# Reading the interface between a minibinder and an epimerase

Our target is an NAD-dependent epimerase/dehydratase from the candidate bacterial phyla. The site lies where the end of a helix meets neighboring loops, and our binder is a 75-residue protein with three helices. Nothing here is measured: every structure and every effect on binding is a prediction.

The target: MRILVTGGAGFIGSNLVDRLVEKKEEVFIVDDLSSGDERNINKNSKFFKCDISDKESLKKVFKEVKPEIIFHLAAQIDVRISTEEPERDAKINIIGTINILDLMKEVNSKKIIFSSSGGAIYGEVDKPVGENYEKNPESCYGISKYAGEYYIKFFSKNYGYDYTILRYGNVYGERQSVKGEAGVVAIFINRIIKNLECTLYGYGKMYRDYVYVQDIVEANILSLEKGKNKIYNVGTGKSKSVLEVFESIRKHFPSYSLEPKFEDKRKGEIVKSLLDSSLIRKDYNLDFTDFDEGIEKTVKYFKENLNNG

The starting binder: SEKEEMKKILYVIIPYLKALYEILTEMLQKAEKEGADPRIIALLKFLIKIVGAMIGTAYKLAEPEEYAEYKKRPY

This is the structural model for those sequences.
Amino acid sequence: MRILVTGGAGFIGSNLVDRLVEKKEEVFIVDDLSSGDERNINKNSKFFKCDISDKESLKKVFKEVKPEIIFHLAAQIDVRISTEEPERDAKINIIGTINILDLMKEVNSKKIIFSSSGGAIYGEVDKPVGENYEKNPESCYGISKYAGEYYIKFFSKNYGYDYTILRYGNVYGERQSVKGEAGVVAIFINRIIKNLECTLYGYGKMYRDYVYVQDIVEANILSLEKGKNKIYNVGTGKSKSVLEVFESIRKHFPSYSLEPKFEDKRKGEIVKSLLDSSLIRKDYNLDFTDFDEGIEKTVKYFKENLNNG
Amino acid sequence: SEKEEMKKILYVIIPYLKALYEILTEMLQKAEKEGADPRIIALLKFLIKIVGAMIGTAYKLAEPEEYAEYKKRPY
């Protein structure tokens, strides 16, 4: 199949591209390299440097590729940038998504598989929540990702292509960025390797559903044949505090002796973001990697790939 | 520039500091497992802390905007 991966040079996208190429799919990548990394681009894919908000540039790519399937992972992902530059966030996450949907119609694409955010869309919660839970995004980023879901559903209903929407928990693993709005897993590993102090906001009492990147990739791969016109939370259903994350990582660095620095919660941060993923577990027969196992694999990656900054 | 030359020198040194840190870590683990003289164990812990501080300092000097502590974040 001709498969287009937007954001294919990024953290999740590059891991997905590697698996698609391994499966002998014909893979094409769109990425503007604003947060993606050229070193992550698979040699057996065709790369187009392109901003999805630039419709004319993207149109040339769609005309050349005529993709049957789109994995849409490209996004502005930095919550801080979404607050400071909400127009830029909306241009990429909303207008960029619309551009893809319009161009899918022009080249008769069959399906879009969209990377959404369970961490950003539901807002503050007290327990794991399902896909029908009230949406209460508390950031411009959450708003723009949720808006993308609505445009996808609308275009699917009116123009007949299929979709799957995947709402991720806090994804961690190989190639996670240590810059910008990087997840705490990559940040902590990077600082520990460099014998630098880690800062734990909210005194380490911030709770998330941490999901290993290869499980996210598996959910995307299974969406090639499953999940027609469905929306799924993709998370383990288990809660971890930032302190528990730090301690799991520290186990792999026996000579690291710096104590963590505790600070107040940053303004606007959600204390708890937790997902009920029962629906995808049932529909996909999907199992999730144990947290400590996923951390071990992630630490091994970063130890072997020093200076992946 | 002189800043870029300093950065290059620091990035030449850092791998050697990291190698030394790993060697000392392995020596400490062996010493603790074998019940070595407590003075040897204390010395190894001290050396590890010194070399670790040299690594952290080298990164802070090489990339002060990246690794210097505590840029205030307004959100």

At the outset, the binder's first helix rests on target S255, while its second runs along target K194, N195 and L196. Each design mutates the baseline, our best binder so far. Residue numbers up to 75 refer to the binder, and higher ones to the target.

## 1. Q29N

Carrying Q29N, the binder is predicted to attach about as firmly as before. Q29, in the first helix, only grazes target P254, and the shorter asparagine has no lasting contact. There seems little to lose, and the baseline stays.

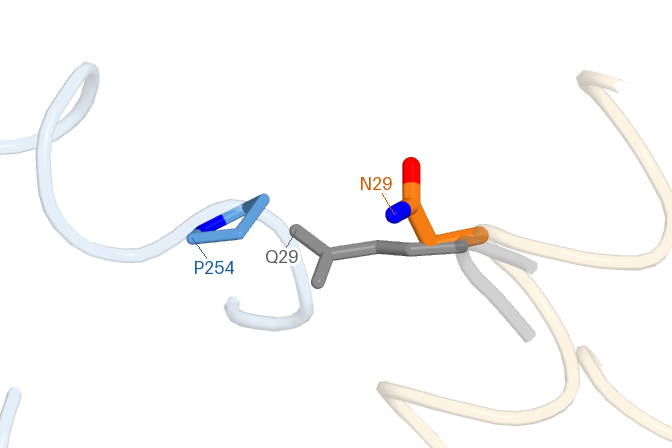
Q29N beside target P254, with the old side chain gray, the new one orange and target residues blue. In every panel, a dashed line is a polar contact in that particular model; only those that persist from model to model count as bonds in the text.

## 2. G52L

In the model, G52L appears to compromise binding severely. The backbone of G52, in the second helix, hydrogen-bonds to target N195. With leucine, no reliable bound structure emerges. Glycine probably permits a close approach that a bulky side chain obstructs, so we keep it.

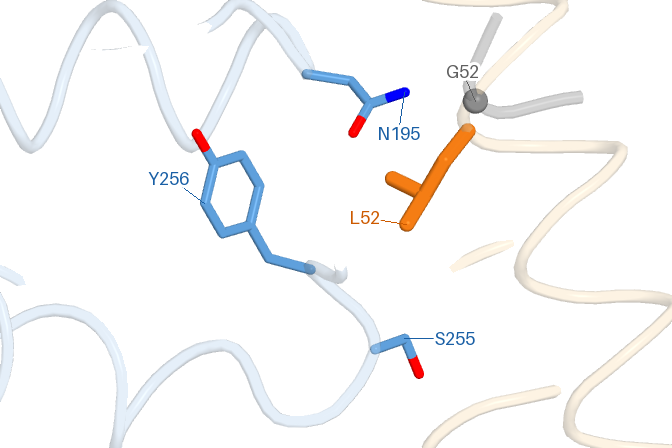
G52L with target N195, S255 and Y256.

## 3. K18Y, I55T and P74E

Versus the baseline, K18Y, I55T and P74E together are predicted to bind far worse. Beforehand, K18 brushes target I193 and L306, I55 lies against target K194, and P74 has no stable partner. Afterward, the binder cannot be placed with confidence. Threonine may give up useful hydrophobic contact, but we cannot single out a cause. None is kept.

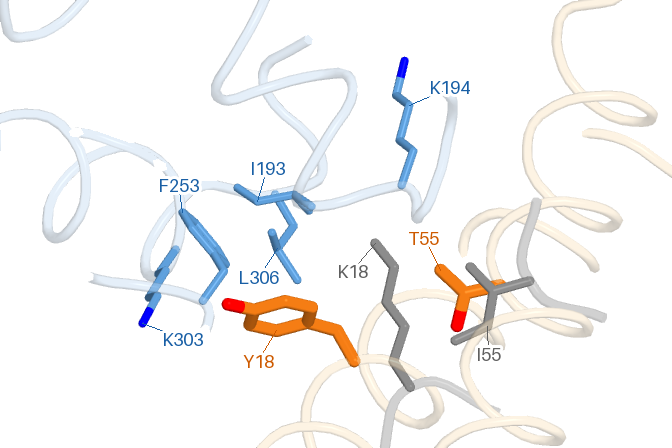
K18Y and I55T with target I193, K194 and L306.

## 4. K18H

In silico, K18H should raise affinity. Where lysine only skims target I193 and L306, histidine settles against both, plausibly because a compact, mostly uncharged ring suits these hydrophobic side chains. Binder G56 also gains a backbone-to-backbone hydrogen bond with target K194, and binder R73 bonds to the backbone of target G180. This becomes the baseline.

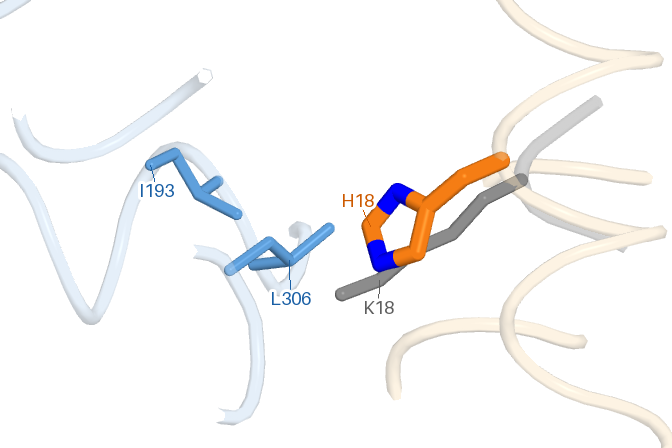
K18H with target I193 and L306.

## 5. I14M

Introduced into the baseline, I14M produces essentially no change in predicted binding. Methionine loses this first-helix position's faint touch on target N307. Elsewhere, binder Y67 gains contact with target L196, while binder E66 and R73 lose polar links. The contacts don't explain why the result stays level. We retain I14.

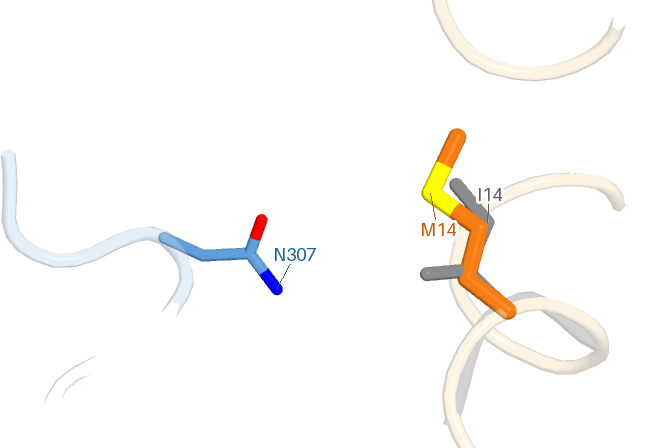
I14M near target N307.

## 6. R73H

For R73H, the prediction is little change from the baseline. R73, in the third helix, hydrogen-bonds to the backbones of target V178 and G180 and lies against K179 and I187. Histidine keeps only glancing contacts with G180, I187 and R266. Apparently a richly connected residue can still be replaceable. R73 stays.

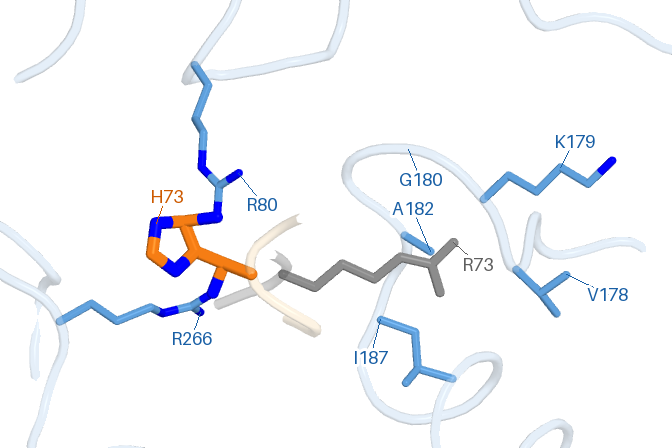
R73H with target V178, K179, G180, I187 and R266.

## 7. Y67E

Carrying Y67E, the binder is expected to attach more firmly. In the current baseline, this third-helix tyrosine hardly reaches target R191. Glutamate forms a salt bridge with it, and that pairing of opposite charges is the likely benefit. Binder Y75 also gains a hydrogen bond to target N170. We carry E67 forward.

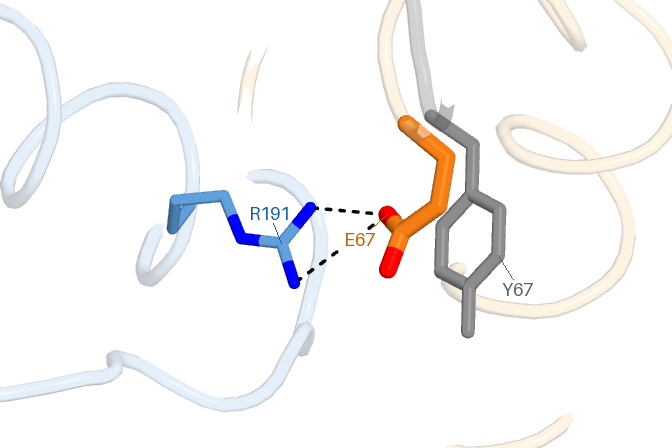
Y67E with target R191.

## 8. K3E, L28N and P74G

Together, K3E, L28N and P74G appear roughly neutral in the calculation. Positions 3 and 28 make no sustained target contact, before or after. In the binder's tail, proline rests on target E269, whereas glycine brushes Y201 and R266. Binder R73 shifts from target I187 toward G180 and the like-charged R80. The rearrangement brings no evident advantage, and the baseline stands.

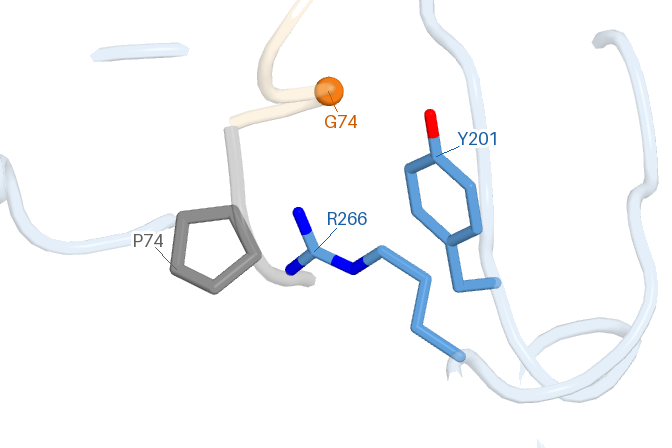
P74G with target Y201 and R266, the old binder overlaid on the new pose.

## 9. I48K, K49V and Y59L

Against the baseline, I48K, K49V and Y59L are predicted to bind much worse. All lie in the second helix: I48 sits on target S255, K49 grazes S257, and Y59 leans on K194. The variant has no dependable pose. A charge at 48 or the loss of the ring at 59 could be responsible, but this design cannot separate them. We discard it.

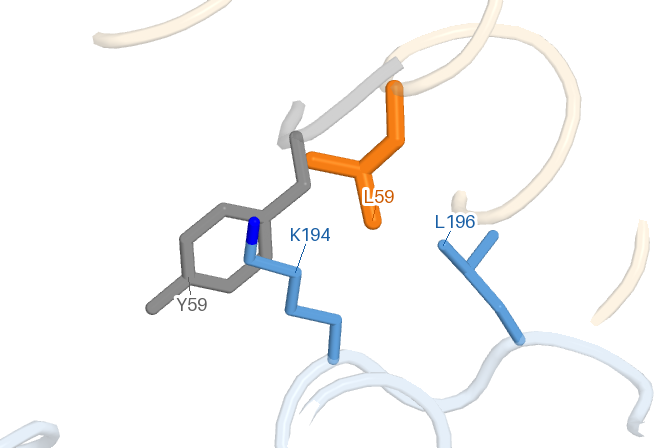
Y59L with target K194 and L196.

## 10. H18R, T25I and E66R

In silico, H18R, T25I and E66R should lower affinity sharply. No convincing complex remains. Arginine replaces the ring against target I193 and L306, and isoleucine cannot make T25's hydrogen bond to target S255. E66, which bonds to target N190 and pairs with K194, has its charge reversed. Any of these might hurt, and none is kept.

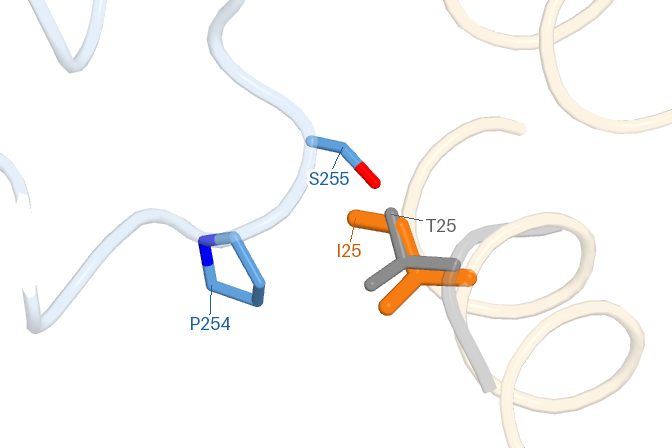
T25I with target P254 and S255, the variant overlaid on the earlier design's pose.

## 11. K60I

Placed in the baseline, K60I produces about the same computed binding. Both side chains lie against target L196 from the second helix, suggesting that lysine's hydrocarbon stem serves as well as isoleucine. The binder's tail loses contacts with target E269 and N170 at no apparent cost. K60 remains.

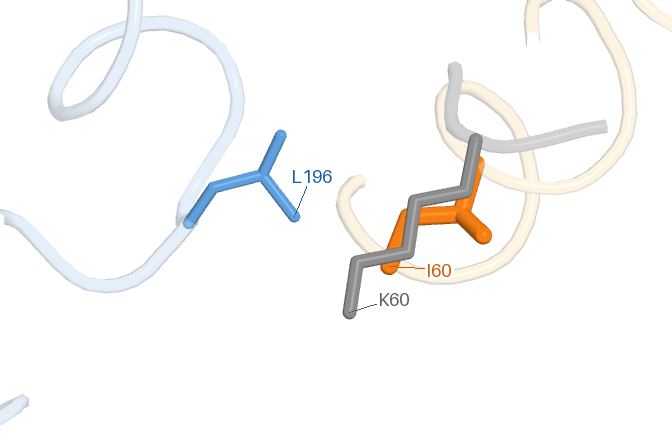
K60I with target L196.

## 12. Y70R

For Y70R, the prediction is a step back from the baseline. Y70, in the third helix, nestles against target I187, R191 and T199 and hydrogen-bonds to the T199 backbone. Arginine retains only R191, placing positive charge beside positive charge. Lost packing and repulsion probably both contribute, so we keep tyrosine.

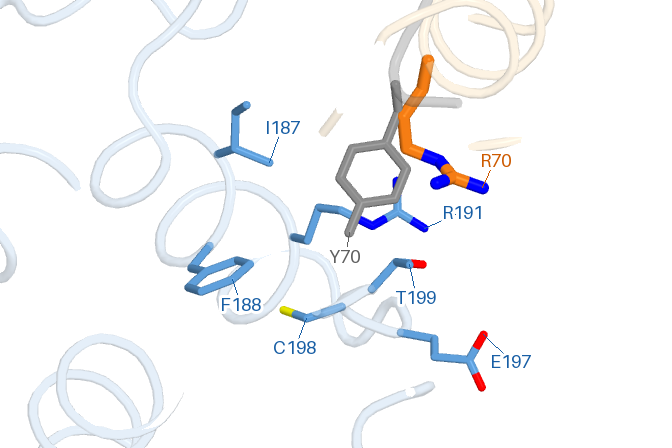
Y70R with target I187, R191 and T199.

## 13. K3E

Carrying K3E alone, the binder should hold on about equally well. Neither lysine nor glutamate engages the target from the start of the first helix, which fits the indifference to charge. The baseline is unchanged.

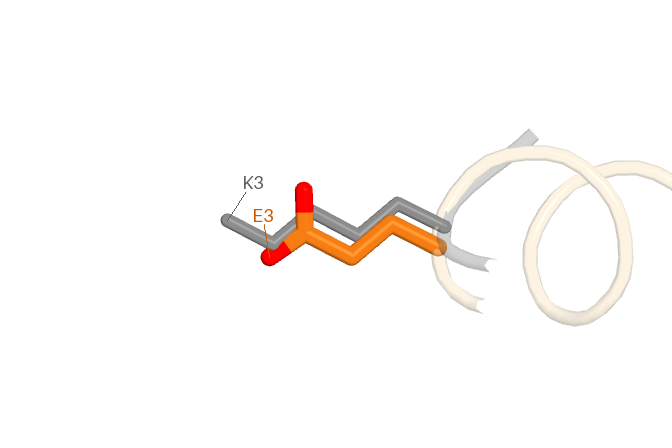
K3E, with no target residue close enough to draw.

## 14. K3E, K72R and P74G

In the model, K3E, K72R and P74G together appear to boost binding. Position 3 still has no partner. At the end of the third helix, K72 grazes target R80 and R266, while R72 grazes only R80. G74 trades proline's contact with target E269 for light touches on I187, Y201 and R266. Binder R73 moves against R80, and binder Y75 gains I187. The tail may be better seated, though we cannot apportion credit from this design alone. All three enter the baseline.

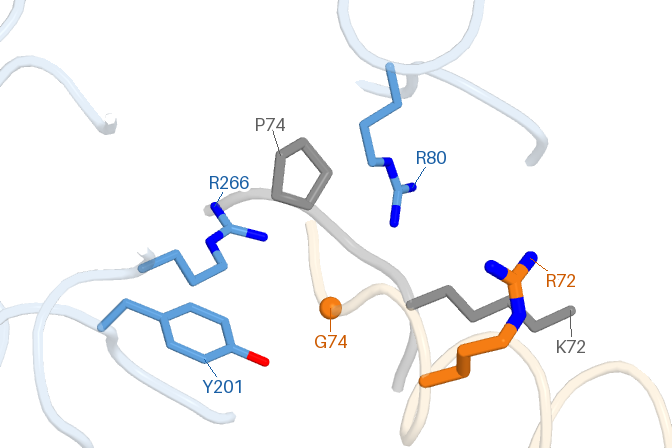
P74G and K72R with target R80, Y201 and R266, the old binder overlaid on the new pose.

## 15. R72K

Versus this baseline, R72K is predicted to bind worse. The reversal isolates position 72 and shows that arginine matters in this background. Its slight contact with target R80 disappears, which hardly explains the result. However, binder Y70 also loses target T199, and binder Y75 loses V184 and F188. Arginine may help indirectly, by positioning those tyrosines. We keep it.

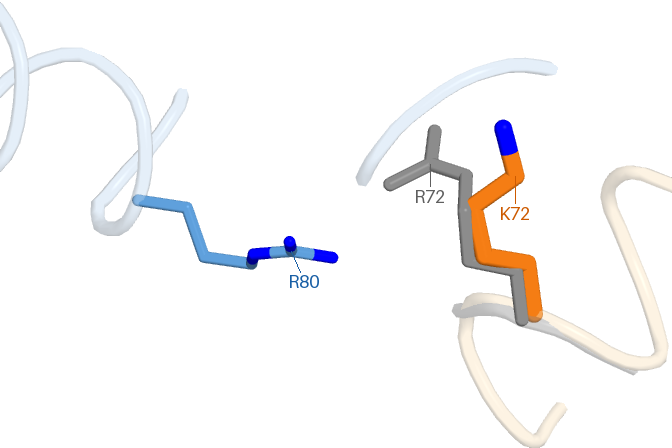
R72K near target R80.

## 16. E67Y

In silico, E67Y should lower affinity greatly. The salt bridge to target R191 goes, and tyrosine finds no lasting partner. Binder R73 leaves target R80, while binder Y75 loses F188 and its bond to the Y201 backbone. Together with design 7, this suggests that the charge pair helps anchor the third helix and tail. E67 stays.

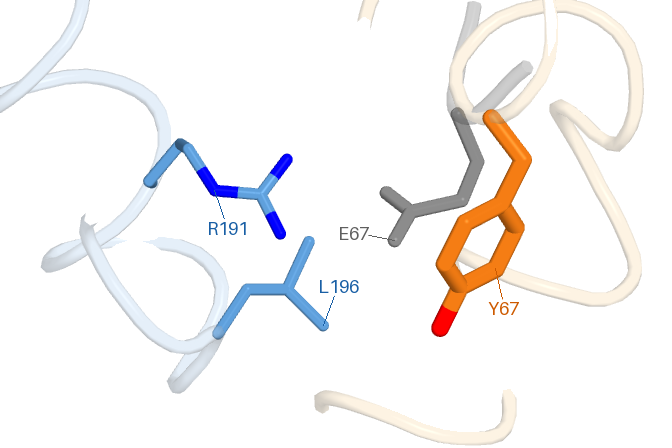
E67Y with target R191 and L196.

## 17. E66Q

Introduced into the baseline, E66Q produces no appreciable change in predicted binding. Glutamine gives up the hydrogen bond to target N190 and the salt bridge to K194, which it now only skims. Binder E63 pairs with K194 instead, perhaps compensating. We retain E66.

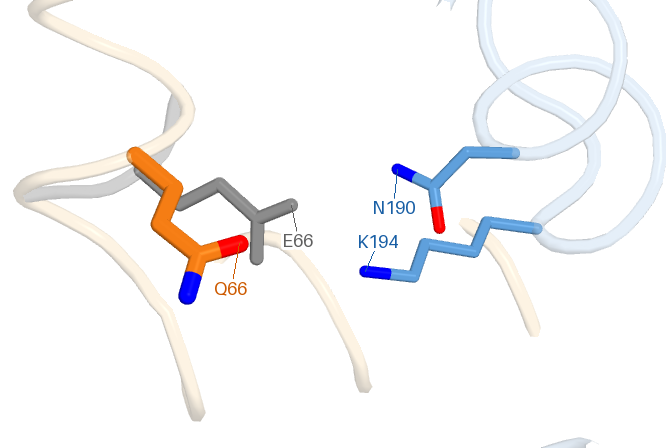
E66Q with target N190 and K194.

## What the target wants from a binder

The best binder overall is design 14, carrying K3E, K18H, Y67E, K72R and P74G. It is predicted to bind far better than the start, with a confidently modelled interface.

Its sequence: SEEEEMKKILYVIIPYLHALYEILTEMLQKAEKEGADPRIIALLKFLIKIVGAMIGTAYKLAEPEEEAEYKRRGY

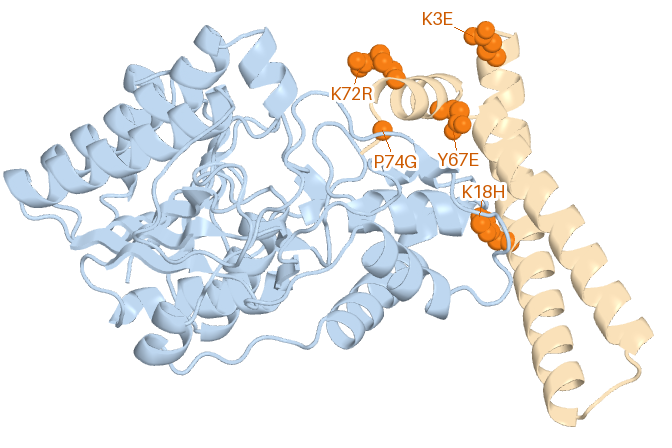
The whole final complex, with the target pale blue, the binder pale orange and side chains that differ from the start as orange spheres.

On the binder's first two helices, the predictions favor histidine at 18 against target I193 and L306, and glycine at 52 beside N195. Binder Y21, T25 and I48 gather around target S255, while I55, G56 and Y59 meet K194, although none of these is tested alone.

On the third helix, they favor glutamate at 67 facing target R191, tyrosine at 70 against I187 and T199, and arginine over lysine at 72. Binder Y75, never mutated, rests among target V184, I187, F188, Y201 and V242. Positions 3, 14, 29, 60, 66 and 73 tolerate the substitutions tried.

The predictions argue against bulk at 52, losing the acid at 67, and replacing the ring at 70 with a positive charge beside the target's own arginine.